Biochemist: The target is a DUF465 domain-containing protein from Gammaproteobacteria, possibly just one domain of it: MQVIKIARLLGKYLERGRQRGKDELEAIDQLLHRLEGRRDHLQHRLLTEKRACKQKRLKAELKIVEMKLKKGMKRRQAFSKVEHR

The starting binder is a nanobody, numbered sequentially along its chain: EVQLVESGGGLVQPGGSLRLSCAASGVTIRNNPVGWFRQAPGKGREFVATHSSGRYISRTNYADSVKGRFTISRDNAGNSVYLQMNSLRAEDTAVYYCLFLGLVNEENLEWERYWGQGTQVTVSS

The predicted pose of the binder on its target:
């Protein structure tokens, strides 16, 4: 196989890898957007809730959503670093 | 220590305007929900307006009774929240409270509500 053909195939492979990484980053951003929407909804309910038992439940739900947001942001940051390698 | 200090209340005629301010200290309002509530004499505390912002969502919510007349805003650099109140009516008479929802323990991921002391708004002829 000629060196030119090998270089062309490698270029195509790298381009596919960049596109796949770009698609996964967009998917992570869509998930983070949905999680922020969920957090916003729960925050509004917590701000307006008068009953202590319901406030406690809402805080527990917010903790779970916040944990997922932290994990998703870490994953997003990792993809961004790989993308700029 | 978290402190929220409201100001800008007073006596105003129907149709008038007031601008309330809430200065926060001991906590940063950036990326945290803030809001305004009010309590009329003999009634429970009522939601007025909230503002939240994040990486993907910036959302403002108003109670139906104030929509189109009141505007919430914030200044993250000045750590302050505002409520512009226009076209005031007698039923807007209340003590107005600033509210902050903060994530106070990153390891435990616990959210807490912080209230100001309140500022009186009286709408009367």
């Amino acid at each position: 196989m000629q060196v030119i053909k090998i270089a062309r195939l490698l270029g195509k492979y790298l381009e596919r890898g960049r596109q796949r990484g770009k698609d996964e980053l967009e998917a992570i951003d869509q998930l983070l957007h949905r999680l922020e929407g969920r957090r916003d909804h729960l925050q509004h309910r917590l701000l307006t809730e008068k009953r202590a038992c319901k406030q406690k439940r809402l805080k527990a739900e917010l903790k779970i959503v916040e944990m997922k947001l932290k994990k998703g942001m870490k994953r997003r940051q990792a993809f961004s670093k790989v993308e700029h390698r | 220590e978290v402190q929220l200090v409201e100001s800008g209340g007073g006596l105003v005629q129907p149709g008038g305007s007031l601008r309330l301010s809430c200065a926060a200290s001991g906590v940063t309002i950036r990326n945290n929900p803030v809001g305004w509530f009010r309590q009329a004499p003999g009634k429970g505390r009522e939601f007025v307006a909230t503002h939240s912002s994040g990486r993907y969502i910036s959302r403002t919510n108003y109670a139906d009774s104030v929509k189109g007349r009141f505007t919430i805003s914030r200044d993250n650099a000045g750590n302050s929240v505002y409520l512009q109140m226009n076209s005031l009516r007698a039923e807007d008479t209340a003590v107005y409270y600033c509210l902050f929802l903060g994530l106070v323990n990153e390891e435990n991921l616990e959210w807490e509500r912080y209230w100001g002391q309140g500022t009186q708004v009286t709408v009367s002829s």

Where does it sit?

Structural biologist: On the target's helices. CDR2 lies along target residues D29 to D40, CDR1 meets Q43, and CDR3 covers L46, L47 and the stretch around L62 to M67. All structures and outcomes here are computed, with no experimental check.

Biochemist: I'm deciding whether to order L109→V. Does it bind better or worse?

Structural biologist: Neither; predicted binding is about the same. In CDR3, the shorter valine still rests against target K63 and E66 but loses M67, a contact that seems dispensable. We keep the starting design.

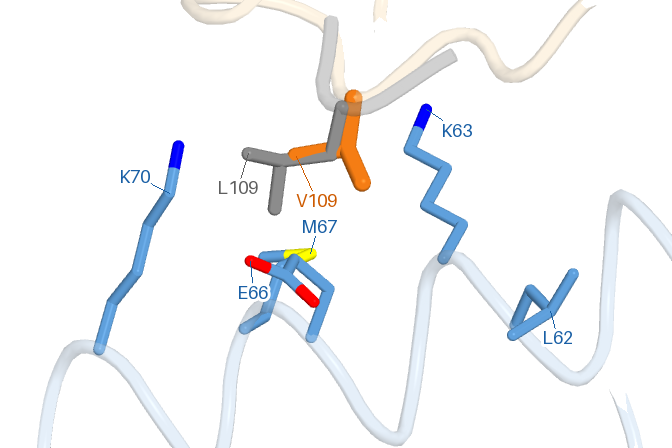
L109→V beside target K63, E66 and M67, with the old side chain gray, the new one orange and target residues blue. The close-ups each come from a single predicted structure, whose polar contacts are dashed; the description keeps to bonds found in a majority of the models.

Biochemist: Is the interaction likely to be reinforced by Y56→N/L103→A/W111→K?

Structural biologist: No, likely undermined, and the model cannot place this variant reliably. It removes the CDR2 ring lying along target D29, L32, H33 and E36, and the CDR3 ring against target L62. Either loss could matter, while binder L103 has no stable contact to lose.

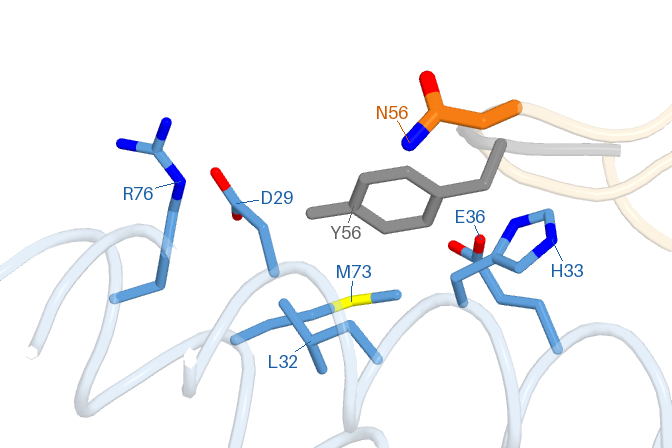
Y56→N with target D29, L32, H33 and E36.

Biochemist: Is N32→Q/P33→L/W111→Y bad news for binding?

Structural biologist: No, it's predicted good news. In CDR1, Q32 grazes target Q43, and L33 reaches H44 as well as Q43. Binder Y111 keeps tryptophan's contact with target L62 and adds hydrogen bonds to Q43 and E66. A ring with a polar tip plausibly suits that mixed surface, though no edit can take sole credit. All three carry forward in the best design so far.

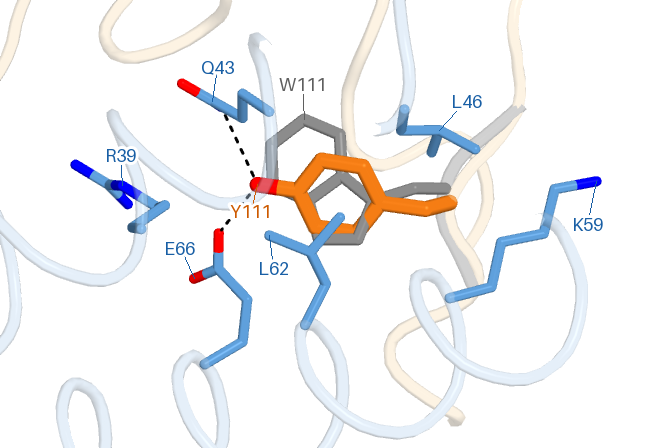
W111→Y with target Q43, L62 and E66.

Biochemist: Would I57→V/L103→P/Y111→N bind better or worse than that?

Structural biologist: Worse; predicted binding drops. Binder V57 trades target H33 for D40, and P103 only brushes target E66. N111 loses the tyrosine's contacts altogether, which I suspect matters most: asparagine is polar but probably too short to reach.

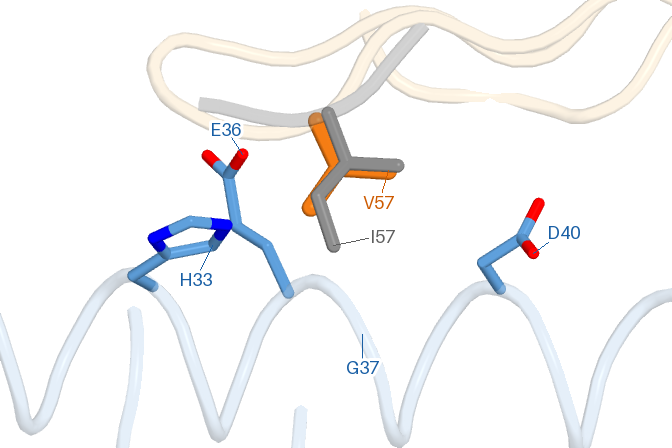
I57→V with target H33, E36 and D40.

Biochemist: Would Y56→R/L99→W/R113→M strengthen the interaction?

Structural biologist: No, it's likely weakened. Binder R56 forms salt bridges with target D29 and E36, but also sits near the positive R76. In CDR3, W99 meets target L47 just as leucine does, and M113 swaps backbone hydrogen bonds for contact with that residue. New salt bridges evidently don't guarantee a gain.

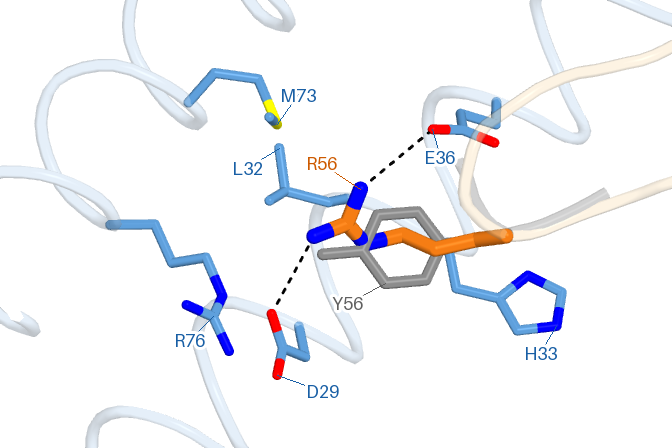
Y56→R with target D29, E36 and R76.

Biochemist: Does L33→Y/S52→V/Y56→N spell trouble?

Structural biologist: Yes, the prediction is bad news. Binder Y33 gains a hydrogen bond to target D40, but V52 in CDR2, lacking serine's hydroxyl, loses one. N56 bonds to target E36 without the ring's broad contact along the helix. Those losses may outweigh the gain.

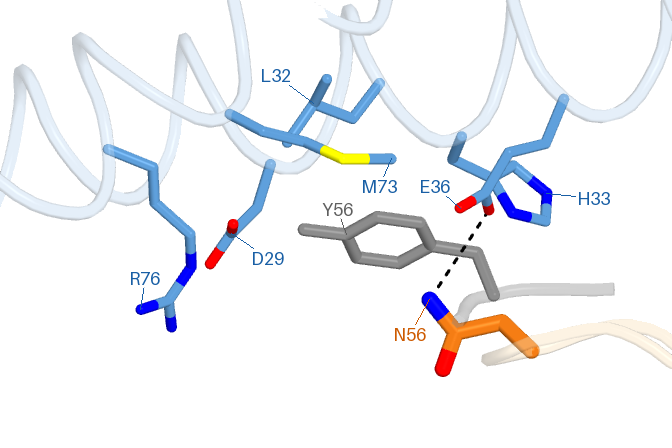
Y56→N with target L32, H33 and E36.

Biochemist: Is N31→F/L33→I/R55→K a better or worse one to order?

Structural biologist: Neither; computed binding is much the same. Binder F31 finds no steady partner, and I33 adds target L47 as framework F37 loses it. In CDR2, K55 reproduces arginine's backbone bond to target E36, its contact with M73 and its proximity to the like-charged R76. The best design so far stands.

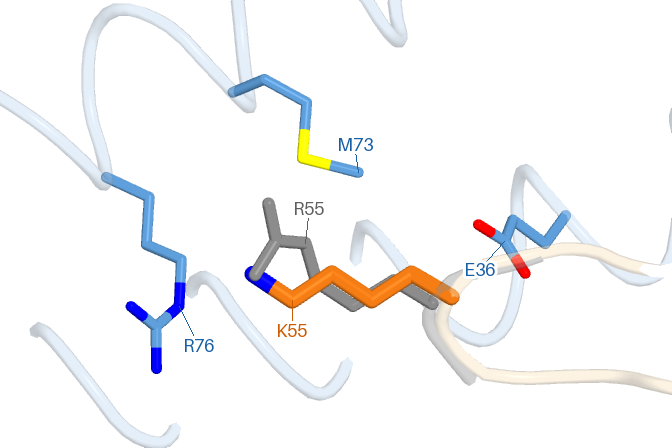
R55→K with target E36, M73 and R76.

Biochemist: Is L109→N likely to reinforce the interaction?

Structural biologist: No, it's likely left as is. Asparagine gives up leucine's contacts with target E66 and M67, but touches K63 and hydrogen-bonds to K70. This charged patch seems to accept a polar side chain as readily as a greasy one. Leucine stays.

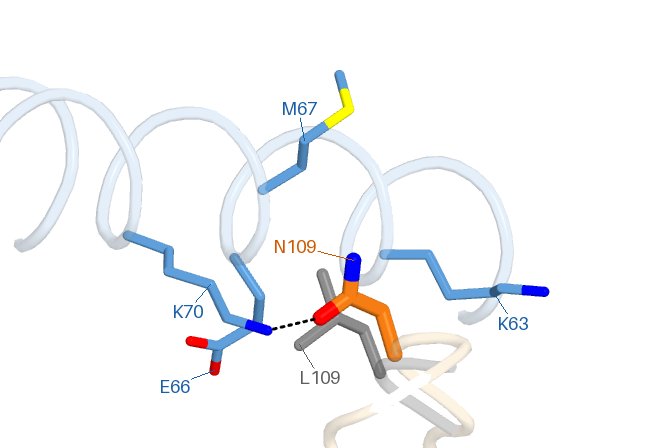
L109→N with target K63, E66, M67 and K70.

Biochemist: Is R113→N bad news?

Structural biologist: Neither good nor bad, as predicted. This CDR3 arginine hydrogen-bonds to the backbone of target L46, L47 and E49, and asparagine makes no lasting contact. Binder E112 also loses its salt bridge to target K59, while binder E110 gains one to K63. The arginine's bonds appear to add little, but it stays.

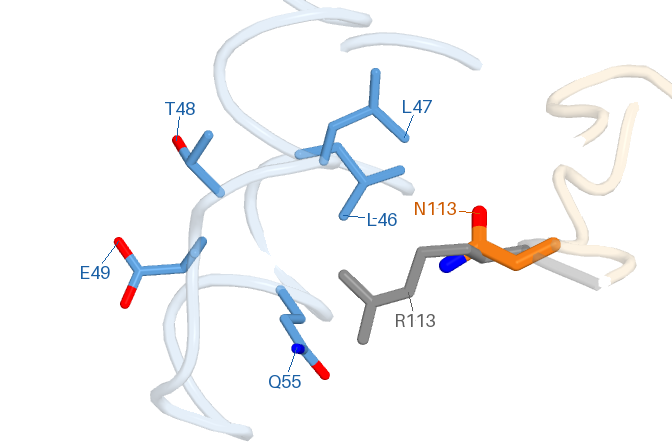
R113→N with target L46, L47 and E49.

Biochemist: Does G54→K/Y56→L/R113→Y bind better or worse than the best design so far?

Structural biologist: Worse; modelled binding falls. Binder K54 finds no partner, and Y113 only skims target L46. L56 keeps target L32 and E36 but loses D29 and H33, and binder R55 loses its backbone bond to E36. Leucine may be a poor substitute for a flat ring, though the other edits cloud that reading.

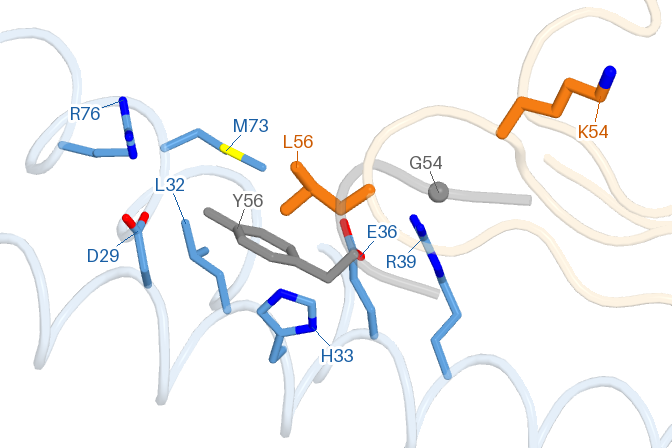
Y56→L and G54→K with target D29, L32, H33, E36 and R39.

Biochemist: Would L101→Y reinforce the interaction?

Structural biologist: Yes, it's likely reinforced. This CDR3 tyrosine keeps leucine's contacts with target Q43, L46 and L47, and adds a backbone hydrogen bond to Q43. The ring may settle well against those leucines, although contacts also shift elsewhere, with binder T50 reaching target H44. The edit stands alone, so it earns the credit and joins the best design so far.

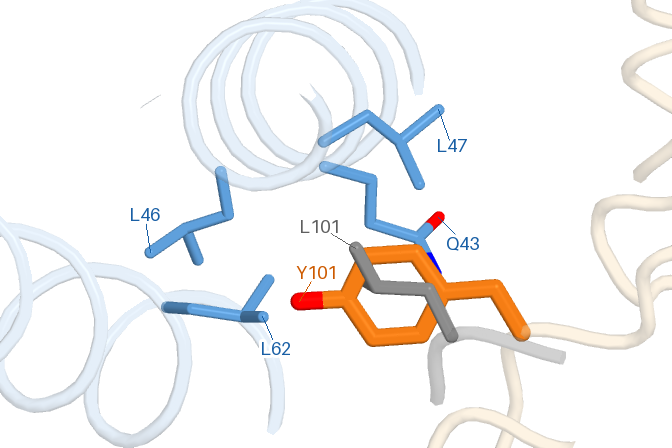
L101→Y with target Q43, L46 and L47.

Biochemist: Is L33→N/Y101→W/Y111→K bad news for that design?

Structural biologist: Yes, very bad news in the prediction, with no trustworthy placement to inspect. All three binder positions adjoin target Q43, so that region is disturbed from several sides. Lysine also replaces a tyrosine now hydrogen-bonded to target R39 and E66, and might be repelled by R39.

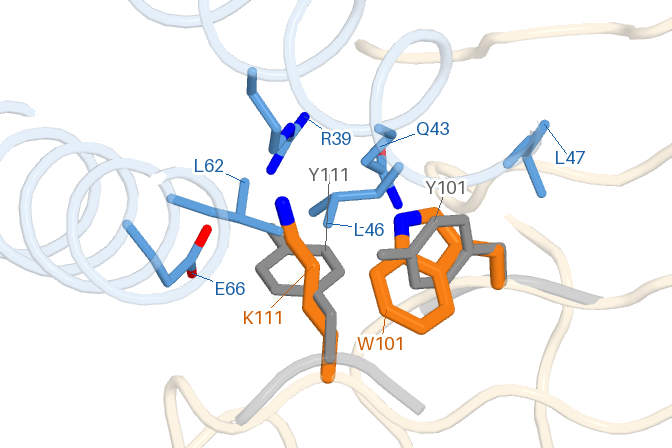
Y111→K and Y101→W, laid onto the earlier design's pose, with target R39, Q43, L46 and E66.

Biochemist: If I order S52→N/Y56→F/Y101→V, should I expect better or worse binding?

Structural biologist: Neither; expect about the same. Binder N52 keeps the hydrogen bond to target D40 and adds one to Q43. F56 loses the bond to target D29 but keeps the ring's contacts, and V101 retains the tyrosine's partners. So position 101 needn't be aromatic in this combination, though gains could mask losses. Nothing carries forward.

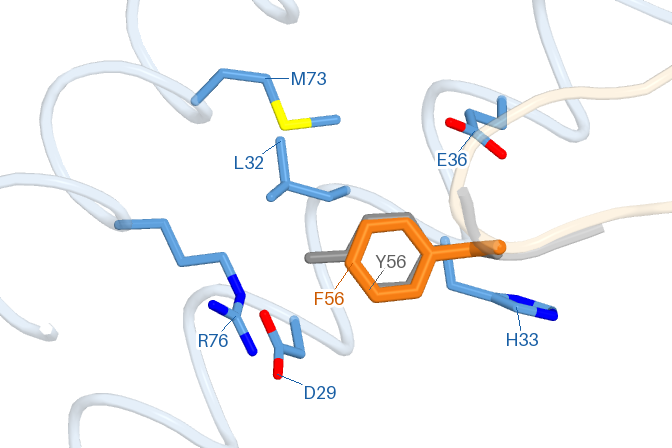
Y56→F with target D29, L32, H33 and E36.

Biochemist: Is L33→I alone likely to strengthen the interaction?

Structural biologist: No, it's likely undermined. Isoleucine still touches target Q43 and H44, but binder Y101 loses its backbone bond to Q43, Y111 its bond to target R39, and F37 its contact with target L47. Branching near the backbone may nudge these neighbours. The earlier variant with isoleucine held level, but it had other edits and lacked Y101, so context probably matters.

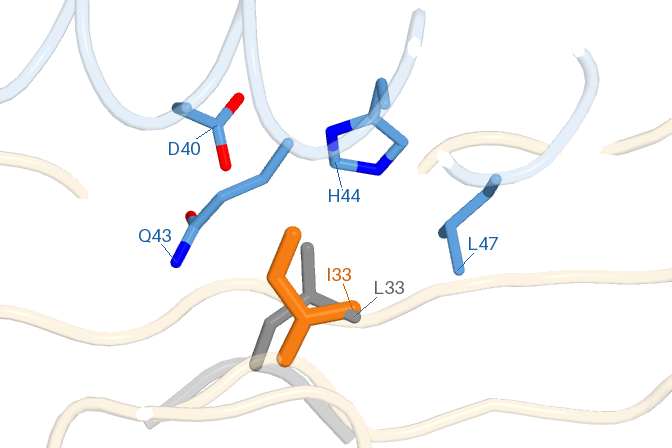
L33→I with target Q43 and H44.

Biochemist: Would L33→F/I57→P/R113→E be bad news?

Structural biologist: Yes, predicted binding is far worse, and the complex is too uncertain to read contacts from. Binder I57 makes a backbone bond to target E36, which proline, lacking an amide hydrogen, could disrupt. Extra bulk at 33 or the reversed charge at 113 might contribute too.

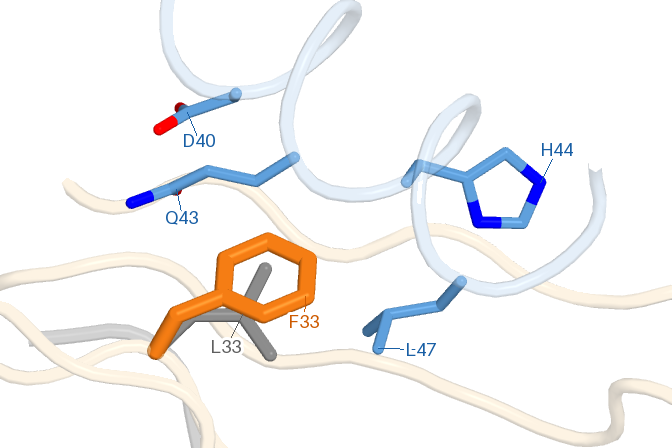
L33→F with target D40, Q43 and H44.

Biochemist: Better or worse with L33→W/R59→I/R113→F?

Structural biologist: Much worse; computed binding drops sharply, again without a dependable structure. Isoleucine cannot make the salt bridge between CDR2's R59 and target D40, tryptophan may crowd target Q43 and H44, and phenylalanine lacks R113's hydrogen-bonding side chain. I can't separate those effects.

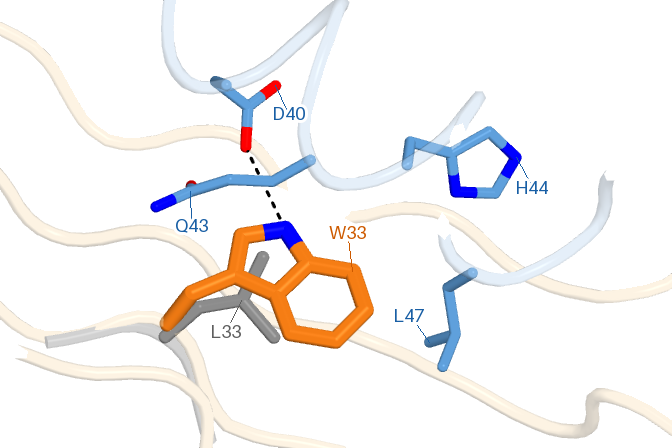
L33→W with target D40, Q43 and H44.

Biochemist: Is the interaction likely to gain from L33→P/R55→I/L109→P?

Structural biologist: No, it's likely severely undermined. Binder I55 keeps arginine's contacts, but P33 loses target H44, and P109 holds only K63, losing E66, M67 and K70. Binder T50 and Y101 lose hydrogen bonds too. Since valine and asparagine are tolerated at 109, I suspect proline's constraint on the loop, the loss of binder L33, or both.

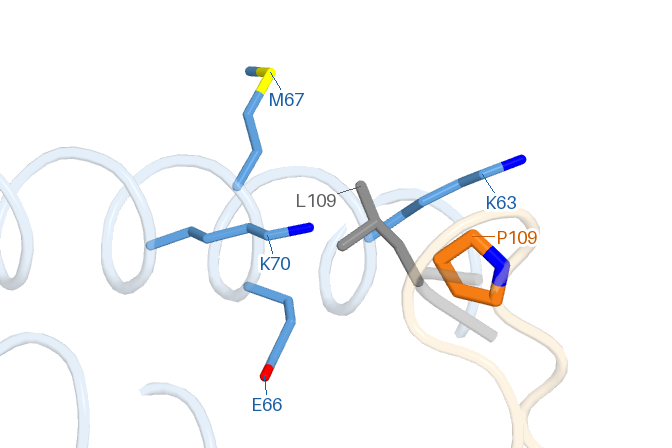
L109→P with target K63, E66, M67 and K70.

Biochemist: Is Y56→F by itself bad news?

Structural biologist: No, it's predicted to be neither good nor bad. The hydrogen bond to target D29 and the contact with M73 go, but the ring still lies along D29, L32, H33 and E36. That suggests the ring matters more than its hydroxyl. Tyrosine stays.

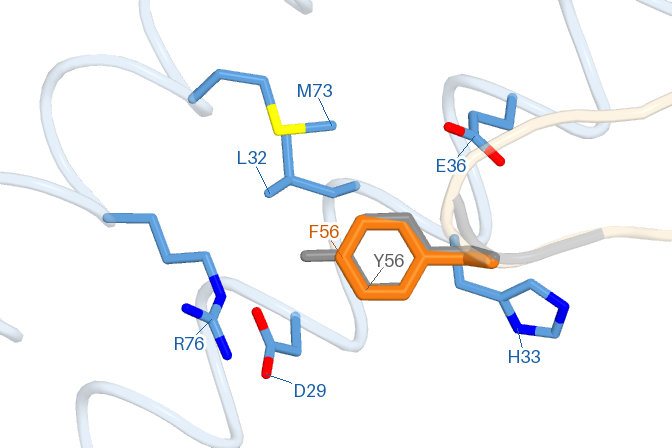
Y56→F with target D29, L32, H33, E36 and M73.

Biochemist: Does T50→R/L99→N/Y101→F bind better or worse?

Structural biologist: Far worse in the prediction, and the nanobody sits differently. Binder R50 pairs with target E26, whereas threonine bonds to H44. N99 loses target L47, and F101 moves to target D23, E26 and A27. A long charged residue beside H44 and a polar one against L47 may spoil the original fit, and the new contacts apparently don't compensate.

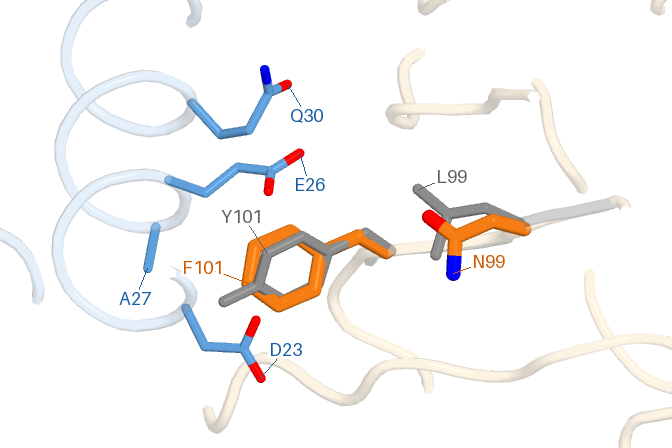
Y101→F and L99→N, with the old binder laid onto the new pose, beside target D23, E26 and A27.

Biochemist: Which design comes out best overall?

Structural biologist: The one carrying N32→Q/P33→L/L101→Y/W111→Y. It is predicted to bind far better than the start, with a confidently modelled interface: EVQLVESGGGLVQPGGSLRLSCAASGVTIRNQLVGWFRQAPGKGREFVATHSSGRYISRTNYADSVKGRFTISRDNAGNSVYLQMNSLRAEDTAVYYCLFYGLVNEENLEYERYWGQGTQVTVSS

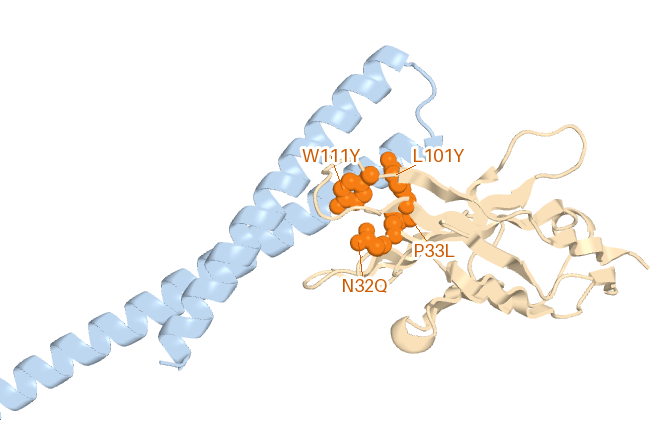
The whole final complex, with the target pale blue, the binder pale orange and side chains that differ from the start as orange spheres.

Biochemist: So what does this target want from a binder?

Structural biologist: The predictions favor close contact around target Q43, H44, L46 and L47. That means leucine at binder position 33, a nonpolar residue at 99, and tyrosine at 101, though valine serves there in one combination. Tyrosine at 111 spans target R39, Q43, L62 and E66, offering both a ring and a hydroxyl.

In CDR2, they favor an aromatic ring at 56, either tyrosine or phenylalanine, and intact backbone bonds from 55 to 57 to target E36. Target D40 is met by a small hydrogen-bonding side chain at binder 52 and arginine at 59, and target H44 by threonine at 50. Binder positions 109 and 113 are more forgiving, each accepting asparagine.

The predictions disfavor isoleucine at 33 in the final design. Other warnings come from combined edits and are less certain: avoid large rings at 33, non-aromatic residues at 56, lysine or asparagine at 111, proline at 57 or 109, and arginine at 50 together with a polar residue at 99.